# Fitting an antibody to a Sphingomonas RelE/ParE toxin

The target is a RelE/ParE family toxin from a type II toxin-antitoxin system of Sphingomonas adhaesiva, and the sequence may cover just one domain.

Target sequence: MYRDGLERHGVDQAEAYAAGFWETVAFLADFPRAARLRQEVDPPVRAHPYRSHLIVYEIEEDGIAILRIPHAREVWAAD

The binder is an antibody Fv, with VH and VL each numbered sequentially.

Starting design: VH: EVQLVQSGAEVKKPGESLKISCKGSGYTFTNSYIGWVRQMPGKGLEWMGFIYPEDSKTNYAPSFQGQVTISADKSISTAYLQWSSLKASDTAMYYCAREDVEEPYPMYDSWGQGTLVTVSS VL: DIQMTQSPSSLSASVGDRVTITCRASQSINDFLAWYQQKPGKAPKLLIYAASSLQSGVPSRFSGSGSGTDFTLTISSLQPEDFATYYCQQLHSRFYTFGQGTKVEIK

Predicted starting complex, target first:
Amino acid sequence: MYRDGLERHGVDQAEAYAAGFWETVAFLADFPRAARLRQEVDPPVRAHPYRSHLIVYEIEEDGIAILRIPHAREVWAAD
Amino acid sequence: EVQLVQSGAEVKKPGESLKISCKGSGYTFTNSYIGWVRQMPGKGLEWMGFIYPEDSKTNYAPSFQGQVTISADKSISTAYLQWSSLKASDTAMYYCAREDVEEPYPMYDSWGQGTLVTVSS
Amino acid sequence: DIQMTQSPSSLSASVGDRVTITCRASQSINDFLAWYQQKPGKAPKLLIYAASSLQSGVPSRFSGSGSGTDFTLTISSLQPEDFATYYCQQLHSRFYTFGQGTKVEIK
Repeated sequence: MYRDGLERHGVDQAEAYAAGFWETVAFLADFPRAARLRQEVDPPVRAHPYRSHLIVYEIEEDGIAILRIPHAREVWAAD
Repeated sequence: EVQLVQSGAEVKKPGESLKISCKGSGYTFTNSYIGWVRQMPGKGLEWMGFIYPEDSKTNYAPSFQGQVTISADKSISTAYLQWSSLKASDTAMYYCAREDVEEPYPMYDSWGQGTLVTVSS
Repeated sequence: DIQMTQSPSSLSASVGDRVTITCRASQSINDFLAWYQQKPGKAPKLLIYAASSLQSGVPSRFSGSGSGTDFTLTISSLQPEDFATYYCQQLHSRFYTFGQGTKVEIK
């Protein structure tokens, strides 16, 4: 029973993470200017943290284009 | 200078409609989200939602969804908060606030002076 | 929904005291936190944005710190004009939320 509880708990955490991610993407698609503007890159991009990652995107006419999703500890360089 | 000027105080009866306004000046009105914040007498600040005036897309706090209407007329740099049927519990101070979408971080850097709405029998 | 909890709800302090107000988020908001000051009968005024950045025109005795879930507003030397209610606000999620406020009274 304890082992079953841990396996179920791990699956529930993964489902919650995925649901939260897509909710965040939907929020950014609806209100793409609410995220931090990163002017140190050319062209400037928007970046919004979700858990341990950053959602890096640019604004399009009818939504957003996700460019990458680096881990928050990664340096995505300004060089 | 950025300014948000709100319409004057209102005294209403339950069941009446109301539309209050927030006029922005000193900046490009469509370069912001305009938020609405309620403060009931003696209570804290409650975020109600915001609008992007450029496309009129609205974002409501769940407790206010369906309770009020947020709108904007970008041609006159004005946002609105509207009730179709006021309740006594709508008695509060209402603030508008600006979030500049060209700033690197979100914040409400400018606030209107507030509109006091009193709803009593 | 992200809940913001301020502590304490109220405090009394003397002019010159160091005052510390805390704000805790129910889940990580990174540094998407603002602090506001509100005096009776007035609109709120932005003090701190991005958790620690001082707004233009705000006295340097105000400072903010924290990231993730735990945040602090500090007034290094309390002045008579700092007699007000202070609010934190998260601007990370779809629904922005305020803390319940901290009333600072001068003894």

The site on the target runs from a helix carrying A26, F27 and D30, through a loop from F31 to A35, into strands bearing R36, L37, R46, H48 and P49, with Q39 and R51 in adjoining loops. All structures and effects here come from computation, not experiment. Each variant is made from the working design, the best so far, and compared with it.

## VH N59M, VH V101Q and VL Y96I

What happens when three CDRs change at once? Predicted binding is greatly reduced. VH N59 rests against target F31, VH V101 meets target R33 and hydrogen bonds through its backbone to R46, and VL Y96 grazes target A34. The variant cannot be placed reliably, and no single replacement can be blamed.

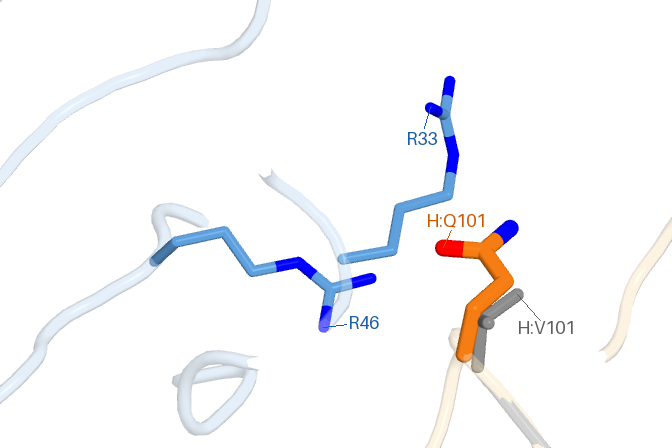
VH V101Q near target R33 and R46, overlaid on the earlier design's pose, with the old side chain gray, the new one orange and target residues blue. The close-ups each come from a single predicted structure, whose polar contacts are dashed; the description keeps to bonds found in a majority of the models.

## VH Y105E

How does an acid compare with an aromatic ring in CDR-H3? Predicted binding is greatly improved. VH Y105 lies against target R36 and hydrogen bonds to it, while glutamate stays close and forms a salt bridge. VL D31 also gains a salt bridge to that arginine, and VL F32 settles against it. Charge pairing probably explains the gain, and this variant becomes the working design.

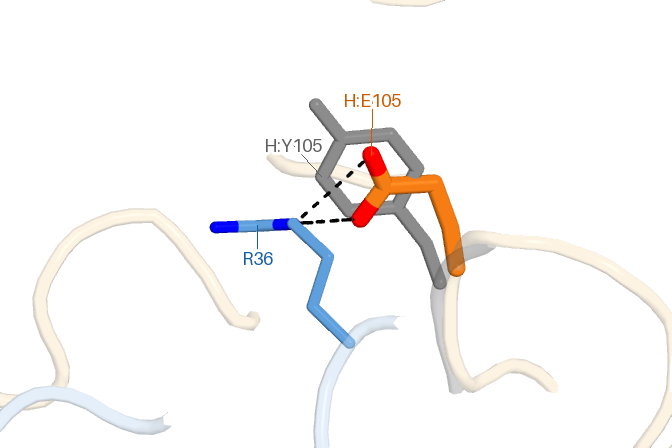
VH Y105E beside target R36.

## VH E99S, VH E105Y and VL N30F

What if the tyrosine returns alongside two other replacements? The predicted effect is strongly negative, with no dependable model of the complex. The reversal removes the VH E105 salt bridge to target R36, a likely cost given the previous variant. VH E99, which brushes target R33 and A34, and VL N30, against target P49, may also matter.

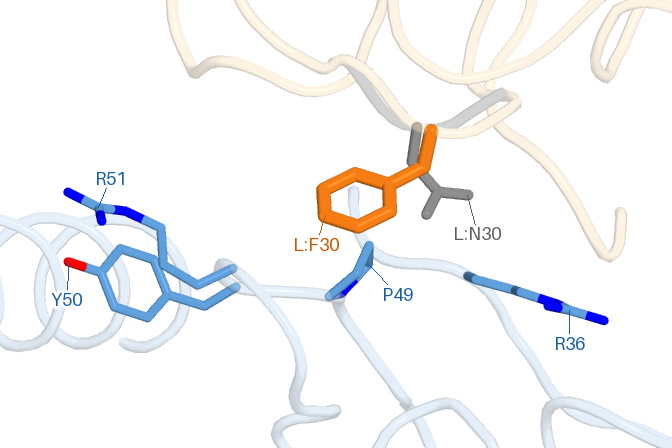
VL N30F with target R36, P49, Y50 and R51.

## VH Y33I

Can a branched aliphatic side chain stand in for this CDR-H1 tyrosine? Predicted binding is sharply reduced, and the binder's placement becomes uncertain. VH Y33 nestles against target F31, R33 and A34 and hydrogen bonds to the backbone of F31 and R33. Isoleucine has neither ring nor hydroxyl, so it probably cannot hold this loop the same way.

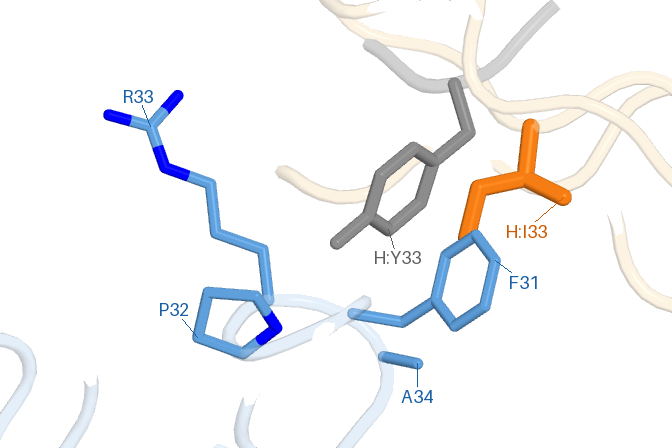
VH Y33I at the target loop of F31, P32, R33 and A34.

## VH Y33W and VH Y52L

How does the design fare with tryptophan and leucine in place of two tyrosines? The predicted effect is large and negative, and no trustworthy pose emerges. VH Y52 lies along target R33 and hydrogen bonds to it, a bond leucine's side chain cannot make. Tryptophan keeps VH position 33 aromatic but lacks the hydroxyl. Either loss could be responsible.

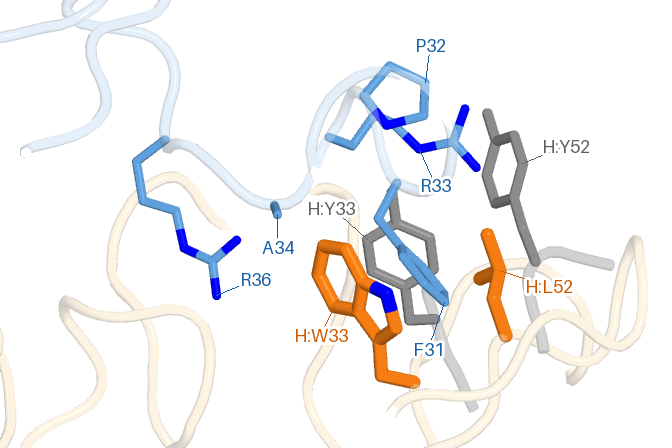
VH Y33W and VH Y52L with target F31, P32, R33, A34 and R36.

## VH D55K

What does a charge reversal in CDR-H2 do? Predicted binding is greatly reduced, and the complex cannot be modelled with confidence. VH D55 has no steady contact with the target, so contacts do not explain this. Added positive charge may be unwelcome near an arginine-rich site, but that is conjecture.

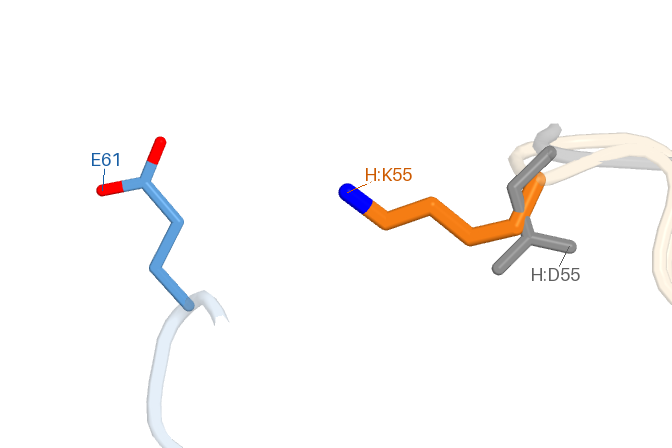
VH D55K and target E61, with the variant overlaid on the earlier design's pose.

## VL R94I

How does a purely hydrophobic residue serve in this part of CDR-L3? The predicted effect is strongly negative, leaving no reliable pose. VL R94 leans on target F27 and forms a salt bridge with D30. Isoleucine could offer a greasy surface to the ring, but nothing to the acid, which is a plausible cause.

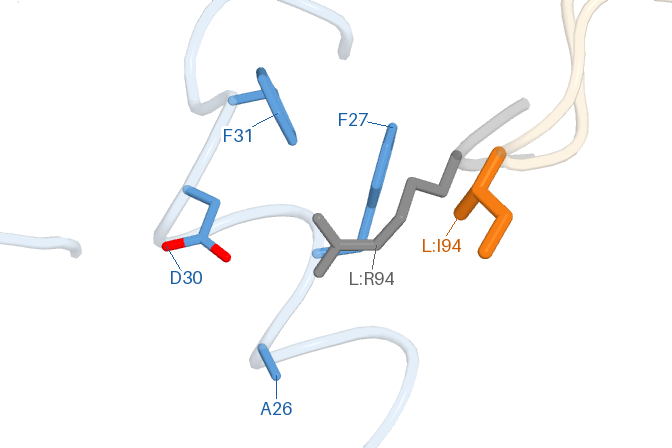
VL R94I facing target A26, F27, D30 and F31.

## VH P104Q, VH P106I and VL A50S

What follows from exchanging two CDR-H3 prolines and adding a hydroxyl to CDR-L2? Predicted binding is improved. VH Q104 hydrogen bonds to the backbone of target L37, replacing the proline's backbone-to-backbone bond. VH P106 only skims target A34, whereas isoleucine presses against R36. VL S50 hydrogen bonds to that same arginine, which alanine hardly reaches. Fuller enclosure of target R36 may be the reason, though the credit cannot be divided. All three replacements enter the working design.

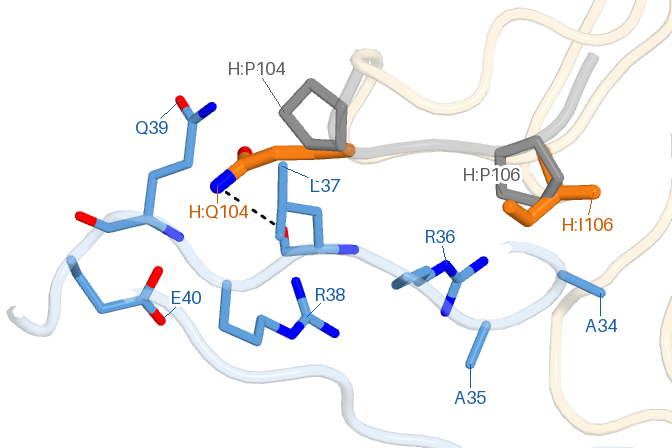
VH P104Q and VH P106I along the target stretch from A34 to E40, including R36 and L37.

## VH E102D and VL F32M

What comes of a shorter acid and a flexible substitute for phenylalanine? The predicted effect is positive. VH position 102 stays at the fringe of target L37 and Q39, now also grazing R46. VL M32 keeps the ring's contacts with target R36, H48 and P49. Nearby, VL N30 gains a hydrogen bond to the backbone of target R51 and VL H92 closes against P49, while VH E105 loses its close fit to R36 but keeps the salt bridge. Methionine may let its neighbours settle, but neither replacement is tested alone. Both are carried forward.

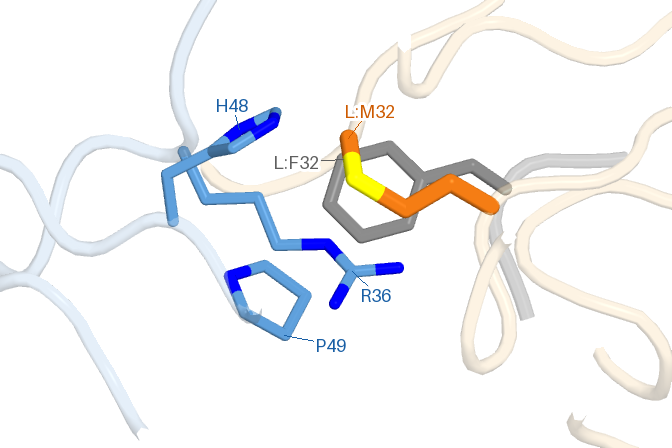
VL F32M among target R36, H48 and P49.

## VL R94P

How does proline fare in the arginine's place? Predicted binding is reduced. Contact with target F27 survives, but the salt bridge to D30 and a hydrogen bond to the backbone of A26 disappear. VH K57 also loses its bond to the backbone of target D30, while VH Q104 gains one to Q39. Nonpolar contact alone seems insufficient at this helix.

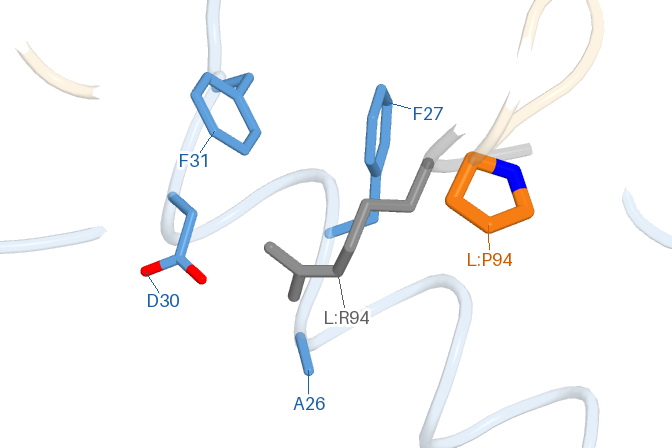
VL R94P beside target A26, F27, D30 and F31.

## VH Y33G, VH T58R and VL R94K

What if VL position 94 stays positive while two VH residues change? Predicted binding is greatly reduced, with no credible placement. Glycine removes the side chain with which VH Y33 holds the target's F31 to A34 loop, probably a heavy loss. VH T58 only brushes target F31. Lysine could in principle still pair with target D30, but this combination cannot show whether it does.

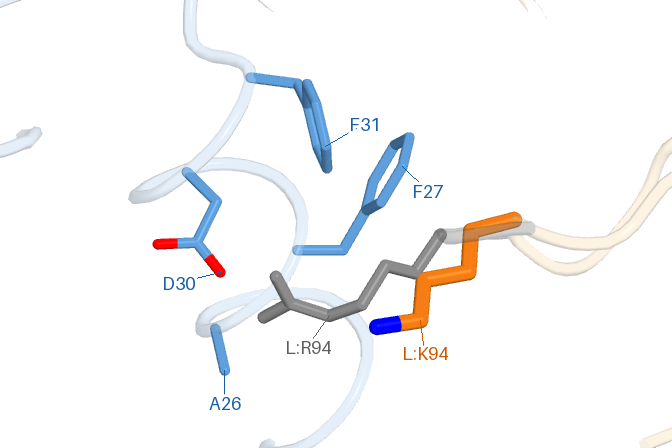
VL R94K near target A26, F27, D30 and F31.

## VH D102N and VL S28Q

What is the effect of two amides at the rim? Predicted binding is essentially unchanged. VH N102, like the aspartate, only skirts target L37, Q39 and R46. The longer VL Q28 rests against target R51, which serine scarcely reaches. Unless their effects cancel, neither replacement matters much, and neither is kept.

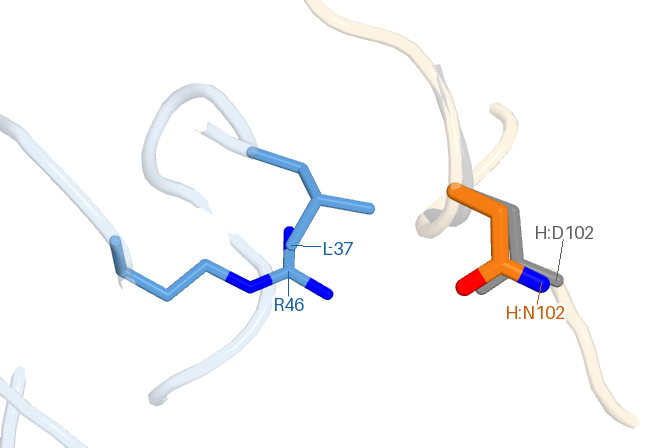
VH D102N near target L37 and R46.

## VH F50G, VH Y52L and VL M32N

How does the interface respond to three smaller side chains? The predicted effect is strongly negative, and the pose is unresolved. VH F50 covers target F31, VH Y52 engages target R33, and VL M32 spans target R36, H48 and P49. Lost surface is a likely cause, though each replacement's share is unknown.

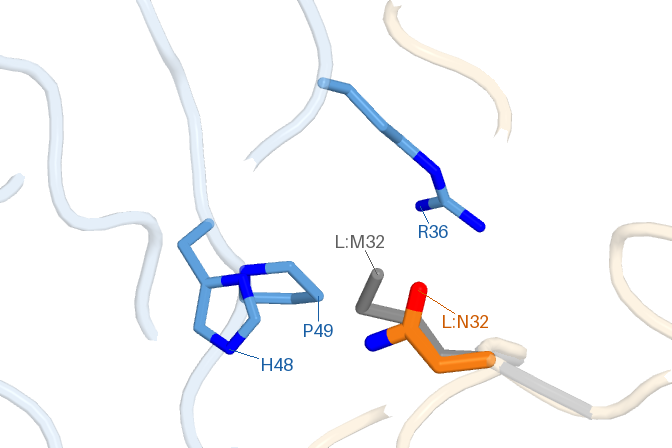
VL M32N with target R36, H48 and P49, overlaid on the earlier design's pose.

## VH Y33W and VL S93P

Does tryptophan behave differently when VH Y52 stays in place? Predicted binding is again greatly reduced, without a secure pose. VL S93 has only glancing contact with target F27, but proline could distort CDR-L3. Tryptophan is therefore not isolated, although the result fits a need for tyrosine's shape and hydroxyl at the target's F31 to A34 loop.

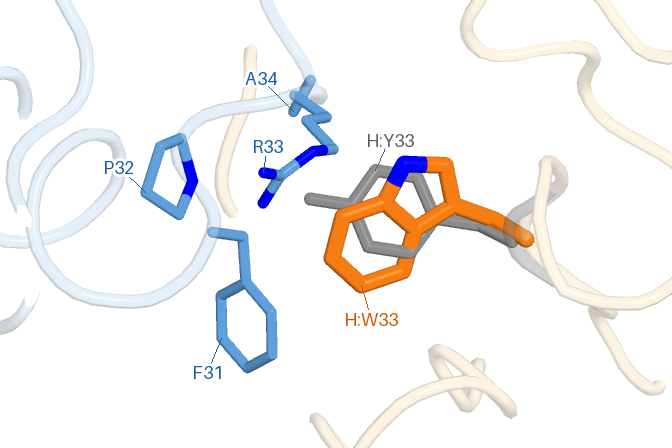
VH Y33W with target F31, P32, R33 and A34, overlaid on the earlier design's pose.

## VL H92W

What does a larger ring do in CDR-L3? Predicted binding is about the same. Tryptophan preserves the histidine's contacts with target H48 and P49, adds a hydrogen bond to H48 and reaches Y50. VH Q104 gains a bond to target Q39, but VL N30 loses its bond to the backbone of R51. Gains and losses may offset each other, and the working design keeps histidine.

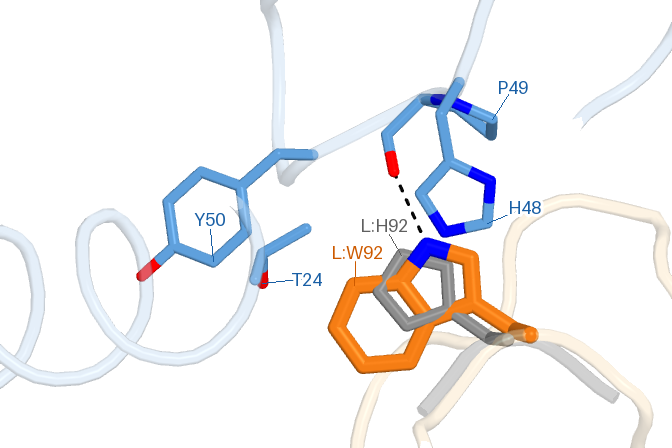
VL H92W with target T24, H48, P49 and Y50.

## VH V101T

What happens when a hydroxyl takes the place of a methyl group? The predicted effect is neutral. Threonine, much like valine in shape, still sits against target R33 and keeps the backbone hydrogen bond to R46. Shape and backbone seem to count for more than polarity here. Valine stays.

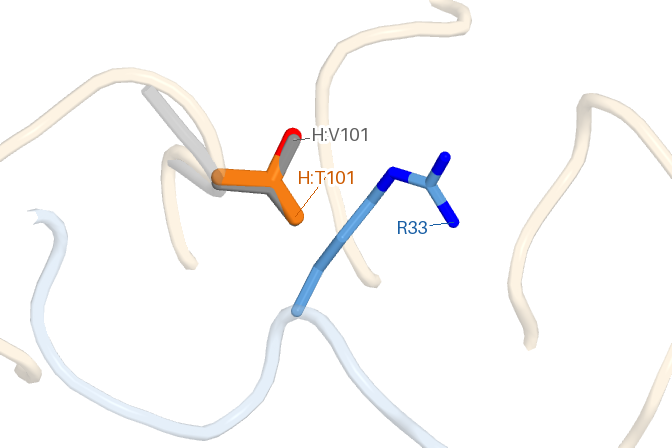
VH V101T against target R33.

## VL H92N and VL R94W

How do a small amide and a large aromatic work together in CDR-L3? Predicted binding is greatly reduced. VL N92 keeps only the backbone hydrogen bond to target H48, giving up the close fit to H48 and P49 and the bond to the P49 backbone. VL W94 spreads over target E23, T24 and F27 but loses the polar links to A26 and D30. VH K57 and VL N30 also lose bonds to the target backbone. New contacts from VH Y33, F50 and Q104 apparently cannot compensate.

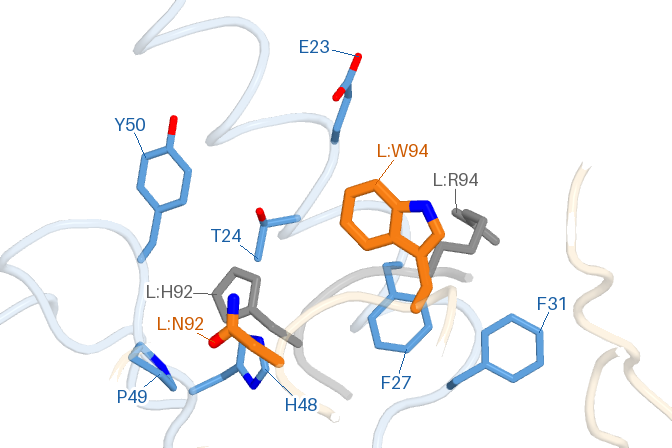
VL R94W and VL H92N with target E23, T24, F27, F31, H48, P49 and Y50.

## VL N30L

How does a nonpolar residue of similar size compare with this CDR-L1 asparagine? The predicted effect is negative. VL N30 sits against target P49 and hydrogen bonds to the backbone of R51, whereas leucine merely grazes P49, L54 and A72. VL M32 and H92 loosen from target H48, and VH K57 loses its bond to the D30 backbone, although VH Y33, F50 and Q104 gain contacts. The amide probably helps seat VL, and it is retained.

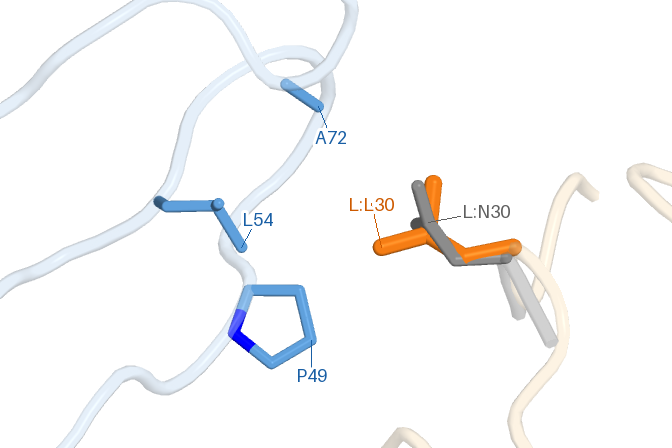
VL N30L near target P49, L54 and A72, with the old binder overlaid on the new pose.

## The resulting design

The best design overall carries VH E102D, P104Q, Y105E and P106I with VL F32M and A50S. Its interface is modelled with confidence, and predicted binding is greatly improved over the start.

Final design: VH: EVQLVQSGAEVKKPGESLKISCKGSGYTFTNSYIGWVRQMPGKGLEWMGFIYPEDSKTNYAPSFQGQVTISADKSISTAYLQWSSLKASDTAMYYCAREDVDEQEIMYDSWGQGTLVTVSS VL: DIQMTQSPSSLSASVGDRVTITCRASQSINDMLAWYQQKPGKAPKLLIYSASSLQSGVPSRFSGSGSGTDFTLTISSLQPEDFATYYCQQLHSRFYTFGQGTKVEIK

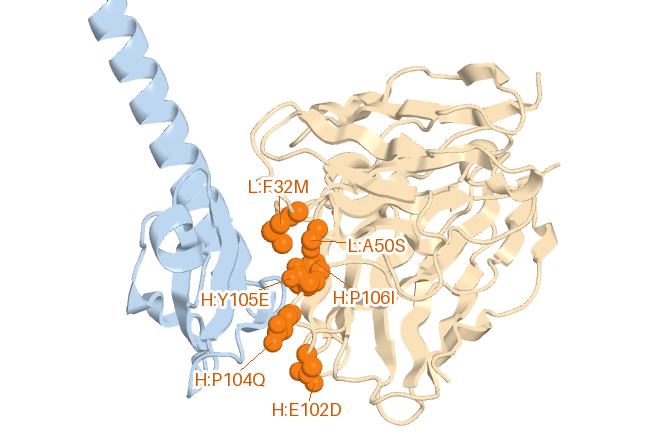
The whole final complex, with the target pale blue, the binder pale orange and side chains that differ from the start as orange spheres.

## What this target wants

The predictions favor surrounding target R36 with acids at VH 105 and VL 31. The hydroxyl of VL S50 and the nonpolar side chains of VH I106 and VL M32 complete that setting, though their separate contributions are unknown.

At the target's F31 to A34 loop, the predictions favor tyrosine at VH 33, supported by the aromatic VH F50 and Y52. At the helix, they favor arginine at VL 94, which meets both F27 and D30 and shares the acid with VH K57. Around target H48 to R51, they favor asparagine at VL 30 and a ring, histidine or tryptophan, at VL 92. VH 101 accepts valine or threonine, and the rim at VH 102 and VL 28 appears tolerant.

The modelled results argue against lysine at VH 55 and against trading the polar contacts of VH Y33, VL N30 or VL R94 for hydrophobic surface alone.